# Substitutions in a nanobody against MsrB

The target was peptide methionine sulfoxide reductase MsrB, an enzyme that repairs oxidized methionine in proteins. The binder was a 122-residue nanobody.

Target sequence: MTAKDSKSEDEWKQKLTKEQYHVLRLKGTERPFSGKYWNNREKGLYYCAGCGAPLFDSNAQFESGCGWPSFSAPISDKDVDMQSDLSLGMKREEVLCNKCGSHLGHVFDDGPKLTGLRYCINSISLDFKPEV

Starting nanobody: QVQLAESGGGLVQAGGSLRLSCAASGRTSSLYSMGWFRQAPGKERDFVAGIAIGSGNTYYADSVKGRFTITRDNYKNTLYLQMDSLKPEDTAVYYCKGELLVGGYAPPYSVWGQGTLVTVSS

The two are predicted to dock like this:
Amino acid sequence: MTAKDSKSEDEWKQKLTKEQYHVLRLKGTERPFSGKYWNNREKGLYYCAGCGAPLFDSNAQFESGCGWPSFSAPISDKDVDMQSDLSLGMKREEVLCNKCGSHLGHVFDDGPKLTGLRYCINSISLDFKPEV
Amino acid sequence: QVQLAESGGGLVQAGGSLRLSCAASGRTSSLYSMGWFRQAPGKERDFVAGIAIGSGNTYYADSVKGRFTITRDNYKNTLYLQMDSLKPEDTAVYYCKGELLVGGYAPPYSVWGQGTLVTVSS
């Protein structure tokens, strides 16, 4: 999927809370251990808080110890985009929602062996729907 | 920069106890989290226990709840893991991990200790 949600930033500001806008559109990061999901153990799916696209499955979630929800993979590689982020004087791979372009977090190559990846995602970028 | 050094590993019989230590040195004021991980031969490095610096909140892997206790001495910058009721499946190299903030962004660079071997005989 190559198309992005076409909302203007003014439309995003009206849709999102100030905290959501700061993270999803302005690429902010929530404080460690402050979000809703870093310690969530429920089974279910995580959706993009901006556009509602499915992004992560709790089955891919693991304890990283870093203070943010961490995943070994998205539900599908097509659900996220990655791009280089050179802020802070180091190279990181930013993770974006493929559908709406919202900032989710970063991915690192120090994850579990099945994928080798750790998707370190802001809780405020996600909306969790538990399985029944 | 931060350096971590573990100690306290060794051989112990099942049902016994050990206390691991992890001394942090260097620019330790940047640490916001510390924890213990372990790696058995042929397996992935697994989370054991963690502590959020500041709040002091602790959290544990289900496999060790009730048996292991993580604590930290803020004055000595030393992390401890008290391991009680040890089982043969606890045999692993135990690693201390520290998390550092860089410019307020996360996750930044993690630091690891060298590891200390714990062997639990049946």

The site spanned target strands bearing Arg92, Phe108, Arg118 and Cys120, and loops bearing Phe33, Cys66, Trp68 and Leu88. Numbering runs sequentially along each chain, without an antibody scheme.

Every structure and outcome here was a computer prediction, not a laboratory measurement. Each step altered the parent sequence, meaning the best nanobody so far, and was compared with it.

## Step 1: Tyr105Trp

Tyr105Trp, in CDR3, was predicted to bind more loosely than the parent sequence and was dropped. Neither nanobody could be placed reliably on the target, so no contacts explained why the larger ring fared worse.

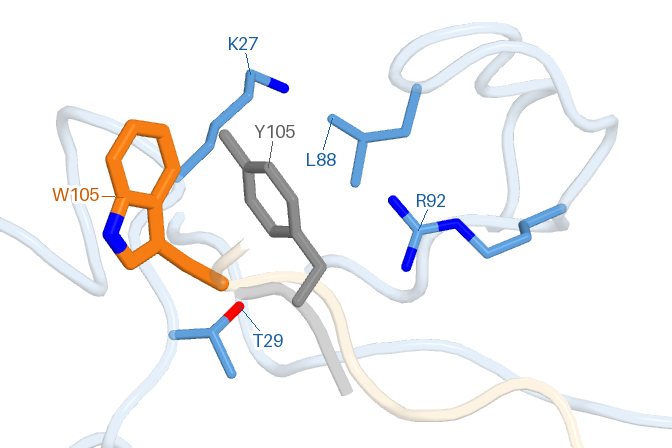
Tyr105Trp near target Thr29, Leu88 and Arg92, with the old side chain gray, the new one orange and target residues blue. These views use one predicted model apiece and draw its polar contacts as dashes; the discussion ignores those that don't recur across predictions.

## Step 2: Tyr59Ile and Tyr105Phe

Together, Tyr59Ile in CDR2 and Tyr105Phe in CDR3 hurt modelled binding and were discarded. Both removed a hydroxyl, but placement remained uncertain and neither could be blamed individually.

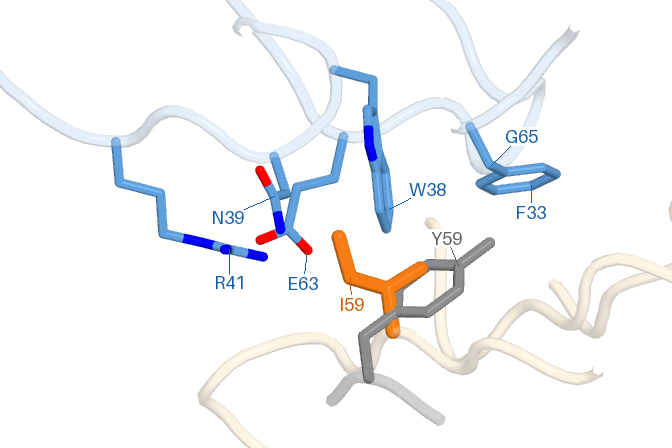
Tyr59Ile near target Phe33, Trp38 and Glu63.

## Step 3: Tyr105Ser

Tyr105Ser looked like an improvement in the prediction and was kept. The nanobody now had a credible position, with its Ser105 grazing target Thr29, Leu88 and Arg92. A small polar side chain probably suited this partly polar spot better than the bulky tyrosine or tryptophan.

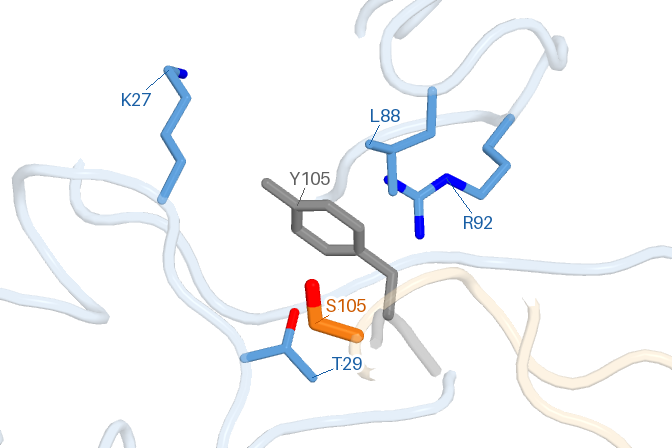
Tyr105Ser near target Thr29, Leu88 and Arg92.

## Step 4: Leu101Gln

Against the new parent sequence, Leu101Gln in CDR3 sharply lowered predicted affinity and was rejected. Leucine had only brushed target Trp68, yet with glutamine the placement became unreliable. So light a contact hardly explained the loss; the hydrophobic leucine may also have supported its own loop.

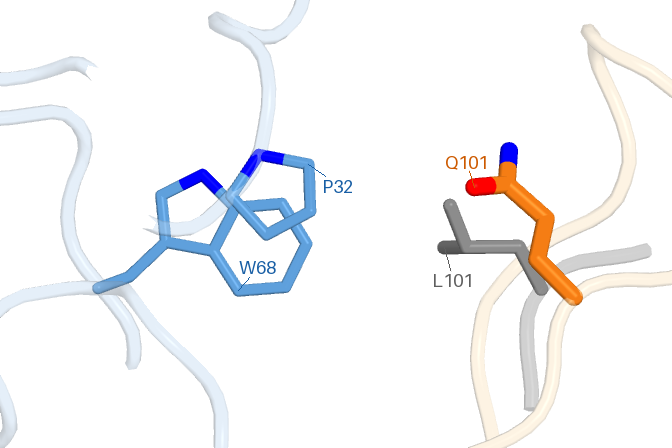
Leu101Gln, overlaid on the earlier design's pose, near target Pro32 and Trp68.

## Step 5: Tyr59Phe

Tyr59Phe was expected to bind far more loosely and was set aside. The binder's tyrosine had rested against target Phe33, Trp38 and Glu63, whereas the variant had no dependable pose. Only the hydroxyl was removed, suggesting that it mattered, although no hydrogen bond to the target accounted for this.

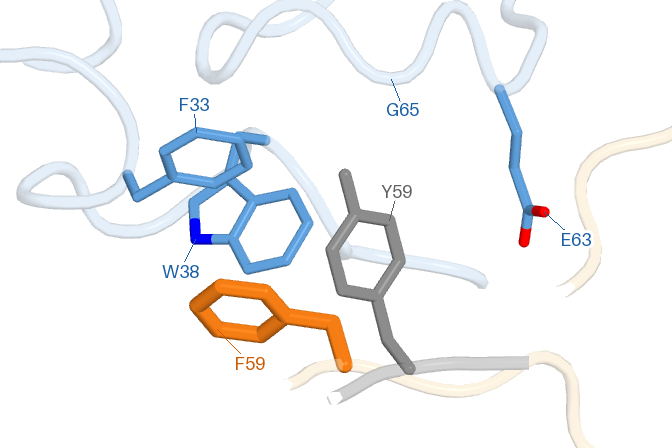
Tyr59Phe near target Phe33, Trp38 and Glu63.

## Step 6: Ala106Leu

Ala106Leu, in CDR3, hurt predicted binding and was not retained. Alanine had lightly touched target Leu88 and Arg92; with leucine, the model could not settle on an arrangement. The branched side chain may have been an awkward shape here.

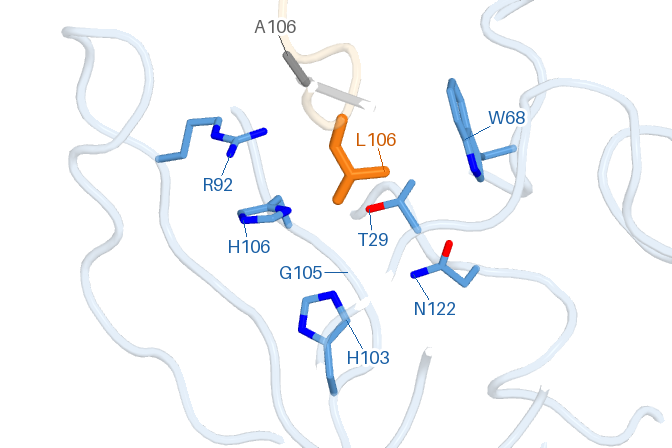
Ala106Leu near target Thr29, Trp68 and Arg92.

## Step 7: Ala52Pro and Pro107Gly

Ala52Pro in CDR2 with Pro107Gly in CDR3 looked like a large advance in the model, and both were carried forward. Binder Pro52 lay against target Phe33, as alanine had. Binder Pro107 had skimmed target Arg92 and Phe108, while glycine skimmed only Phe108.

These contacts did not explain the gain. Proline may have stiffened CDR2 while glycine freed CDR3, but neither substitution was tested alone.

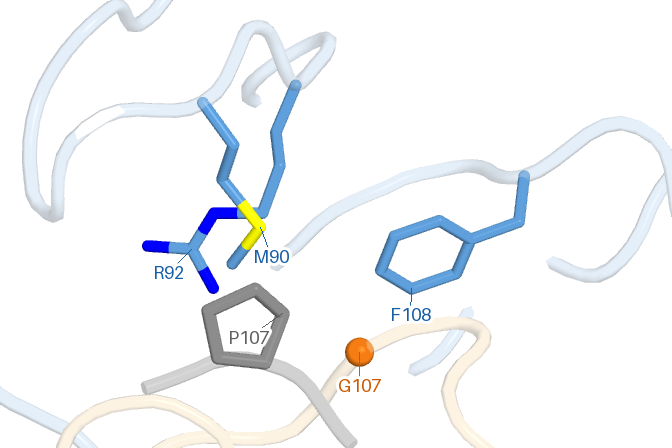
Pro107Gly near target Met90, Arg92 and Phe108.

## Step 8: Tyr109Trp

Tyr109Trp, in CDR3, raised predicted affinity and joined the parent sequence. Tyrosine had made no consistent target contact, but tryptophan settled against target Leu88, Met90 and Arg92. Its broader ring plausibly reached these two hydrophobic side chains and the arginine's long stem. Binder Ala106 also gained contact with target Phe108 and Cys120, suggesting a better-seated loop.

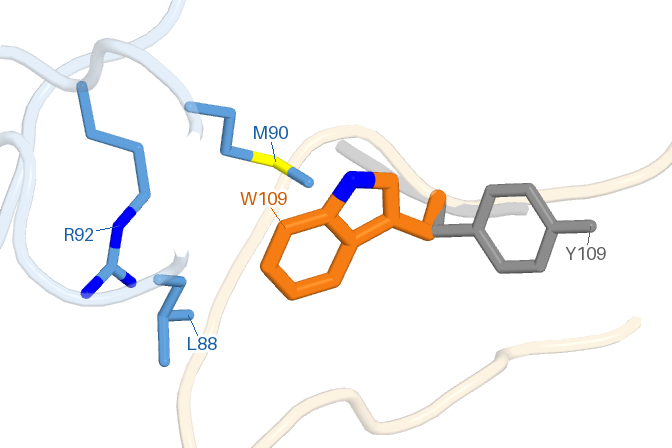
Tyr109Trp near target Leu88, Met90 and Arg92.

## Step 9: Gly107Glu

Gly107Glu was predicted to bind much more weakly and was dropped. In the parent sequence, the glycine backbone hydrogen-bonded to target Arg118; with glutamate, no trustworthy pose emerged. Although an acid might seem a natural partner for arginine, this position probably needed glycine's small size or backbone freedom.

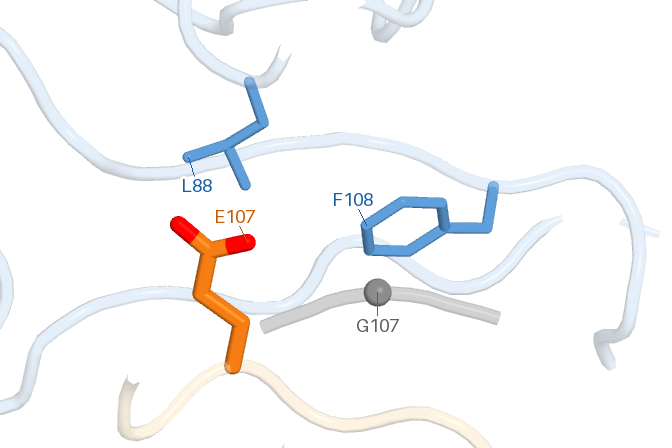
Gly107Glu, overlaid on the earlier design's pose, near target Leu88 and Phe108.

## Step 10: Ala106Met

Ala106Met helped computed binding and was adopted. By now, alanine contacted target Trp68, Phe108 and Cys120, and its backbone hydrogen-bonded to target Arg92. Methionine preserved all of this and also reached target Thr29, Gly105, Ile121 and Asn122.

Its flexible, unbranched chain probably threaded into a pocket that suited leucine poorly, though leucine had been tried in an earlier parent sequence. The fit was chemically sensible for an enzyme that acts on oxidized methionine.

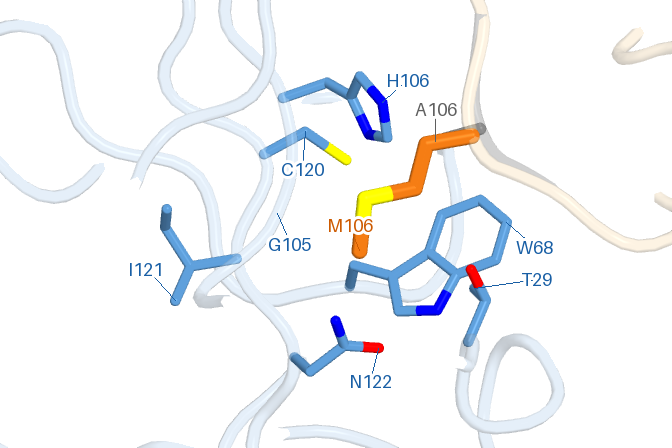
Ala106Met near target Thr29, Trp68, Cys120 and Asn122.

## Step 11: Tyr32His

Tyr32His, in CDR1, looked like a large step backward in the prediction and was discarded. The binder's tyrosine had nestled against target Pro32, Phe33 and Cys66, hydrogen-bonding to the Cys66 backbone. The variant could not be positioned with confidence. Shorter and more polar, histidine probably could not supply both the packing and the bond.

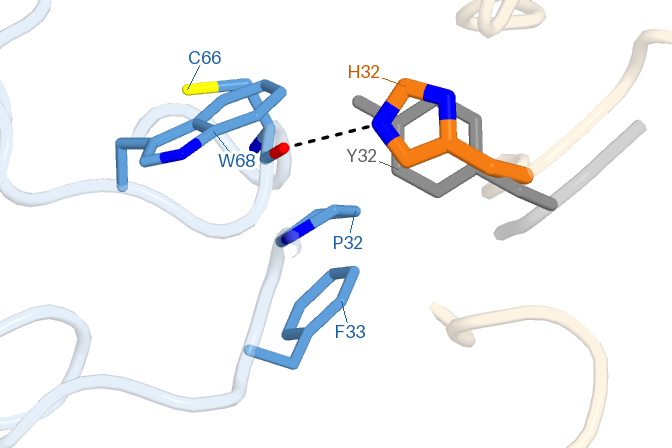
Tyr32His near target Pro32, Phe33 and Cys66.

## Step 12: Leu101Asp and Pro108Val

Leu101Asp with Pro108Val, both in CDR3, greatly lowered modelled affinity, and the pair was rejected. Binder Leu101 had grazed target Trp68, and binder Pro108 had leaned on target Phe108; afterward, placement was uncertain. Aspartate's polarity echoed the earlier glutamine, but losing proline's rigid ring could also have contributed.

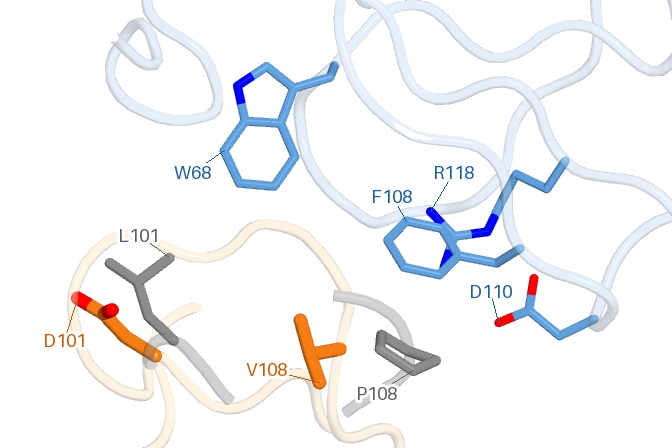
Leu101Asp and Pro108Val, overlaid on the earlier design's pose, near target Trp68, Phe108 and Arg118.

## Step 13: Tyr59Leu

Tyr59Leu was expected to bind far more loosely and was not kept. Leucine maintained tyrosine's contacts with target Trp38 and Glu63 but lost target Phe33. Since phenylalanine had also fared badly, the position seemed to need tyrosine's ring and hydroxyl together.

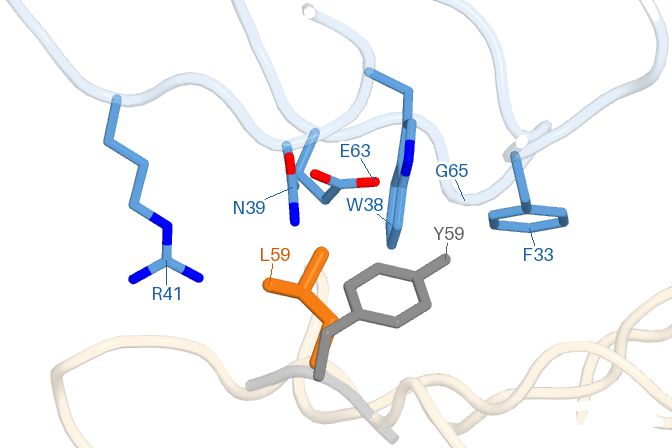
Tyr59Leu near target Phe33, Trp38 and Glu63.

## Step 14: Pro52Leu

Pro52Leu severely hurt predicted binding and was dropped. Proline had sat against target Phe33, while the leucine variant lacked a reliable placement. Alanine had made that same contact, so the space may have admitted only compact residues.

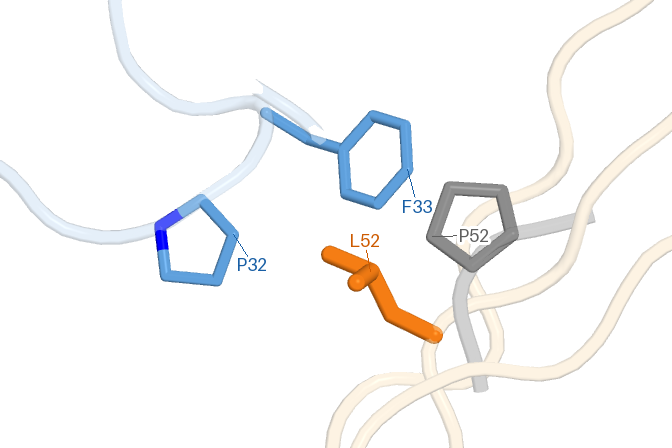
Pro52Leu near target Pro32 and Phe33.

## Step 15: Pro52Leu and Met106Pro

Pro52Leu with Met106Pro looked like a major setback in the model and was discarded. With no credible pose, neither binder Pro52's contact with target Phe33 nor binder Met106's pocket contacts and bond to target Arg92 could be traced. Proline lacks methionine's reach and a backbone NH, but Pro52Leu alone had already been very damaging, leaving the effect of Met106Pro unresolved.

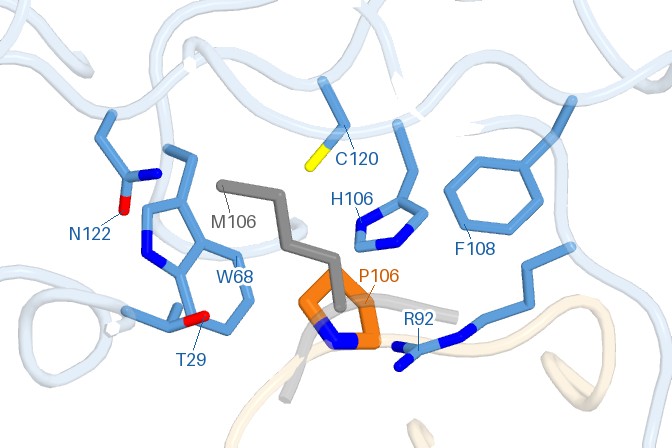
Met106Pro near target Trp68, Arg92, Phe108 and Cys120.

## The resulting nanobody

The best design came from step 10 and carried Ala52Pro, Tyr105Ser, Ala106Met, Pro107Gly and Tyr109Trp. It was predicted to bind far better than the starting nanobody, with a confidently modelled interface.

Final nanobody: QVQLAESGGGLVQAGGSLRLSCAASGRTSSLYSMGWFRQAPGKERDFVAGIPIGSGNTYYADSVKGRFTITRDNYKNTLYLQMDSLKPEDTAVYYCKGELLVGGSMGPWSVWGQGTLVTVSS

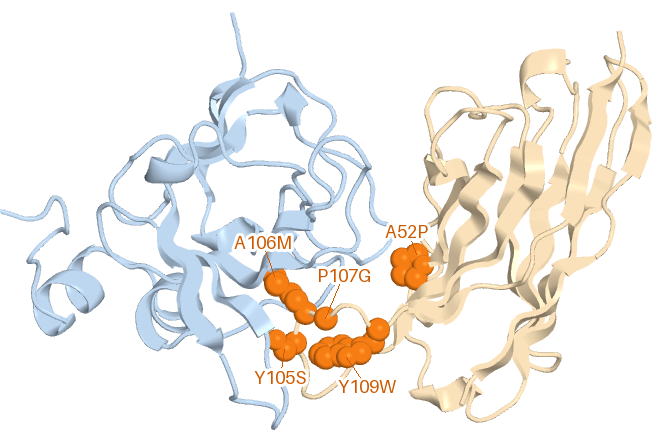
The whole final complex, with the target pale blue, the binder pale orange and side chains differing from the start as orange spheres.

## What MsrB wants from a binder

In CDR3, the predictions favored a small polar residue at 105, where serine ultimately hydrogen-bonded to target Thr29 and Arg92. They favored a long, unbranched methionine at 106 among target Trp68, Phe108 and Cys120, glycine at 107 for a backbone bond to target Arg118, and a broad tryptophan at 109 against target Leu88, Met90 and Arg92. Binder Pro108 met target Phe108 but was never varied alone.

Around target Phe33, they favored tyrosines at binder positions 32 and 59 and a compact residue at 52. Untested binder contacts completed the interface: Ser33 with target Phe33, framework Phe47 with target Glu63, Glu99 with target Gly65 and Cys66, and hydrogen bonds from Lys97 and framework Glu44 to the backbones of target Ser64 and Lys113, respectively.

On the binder, the predictions argued against large rings at 105, leucine at 52 or 106, glutamate at 107 and polar replacements for Leu101. They also disfavored even conservative substitutions of Tyr32 or Tyr59.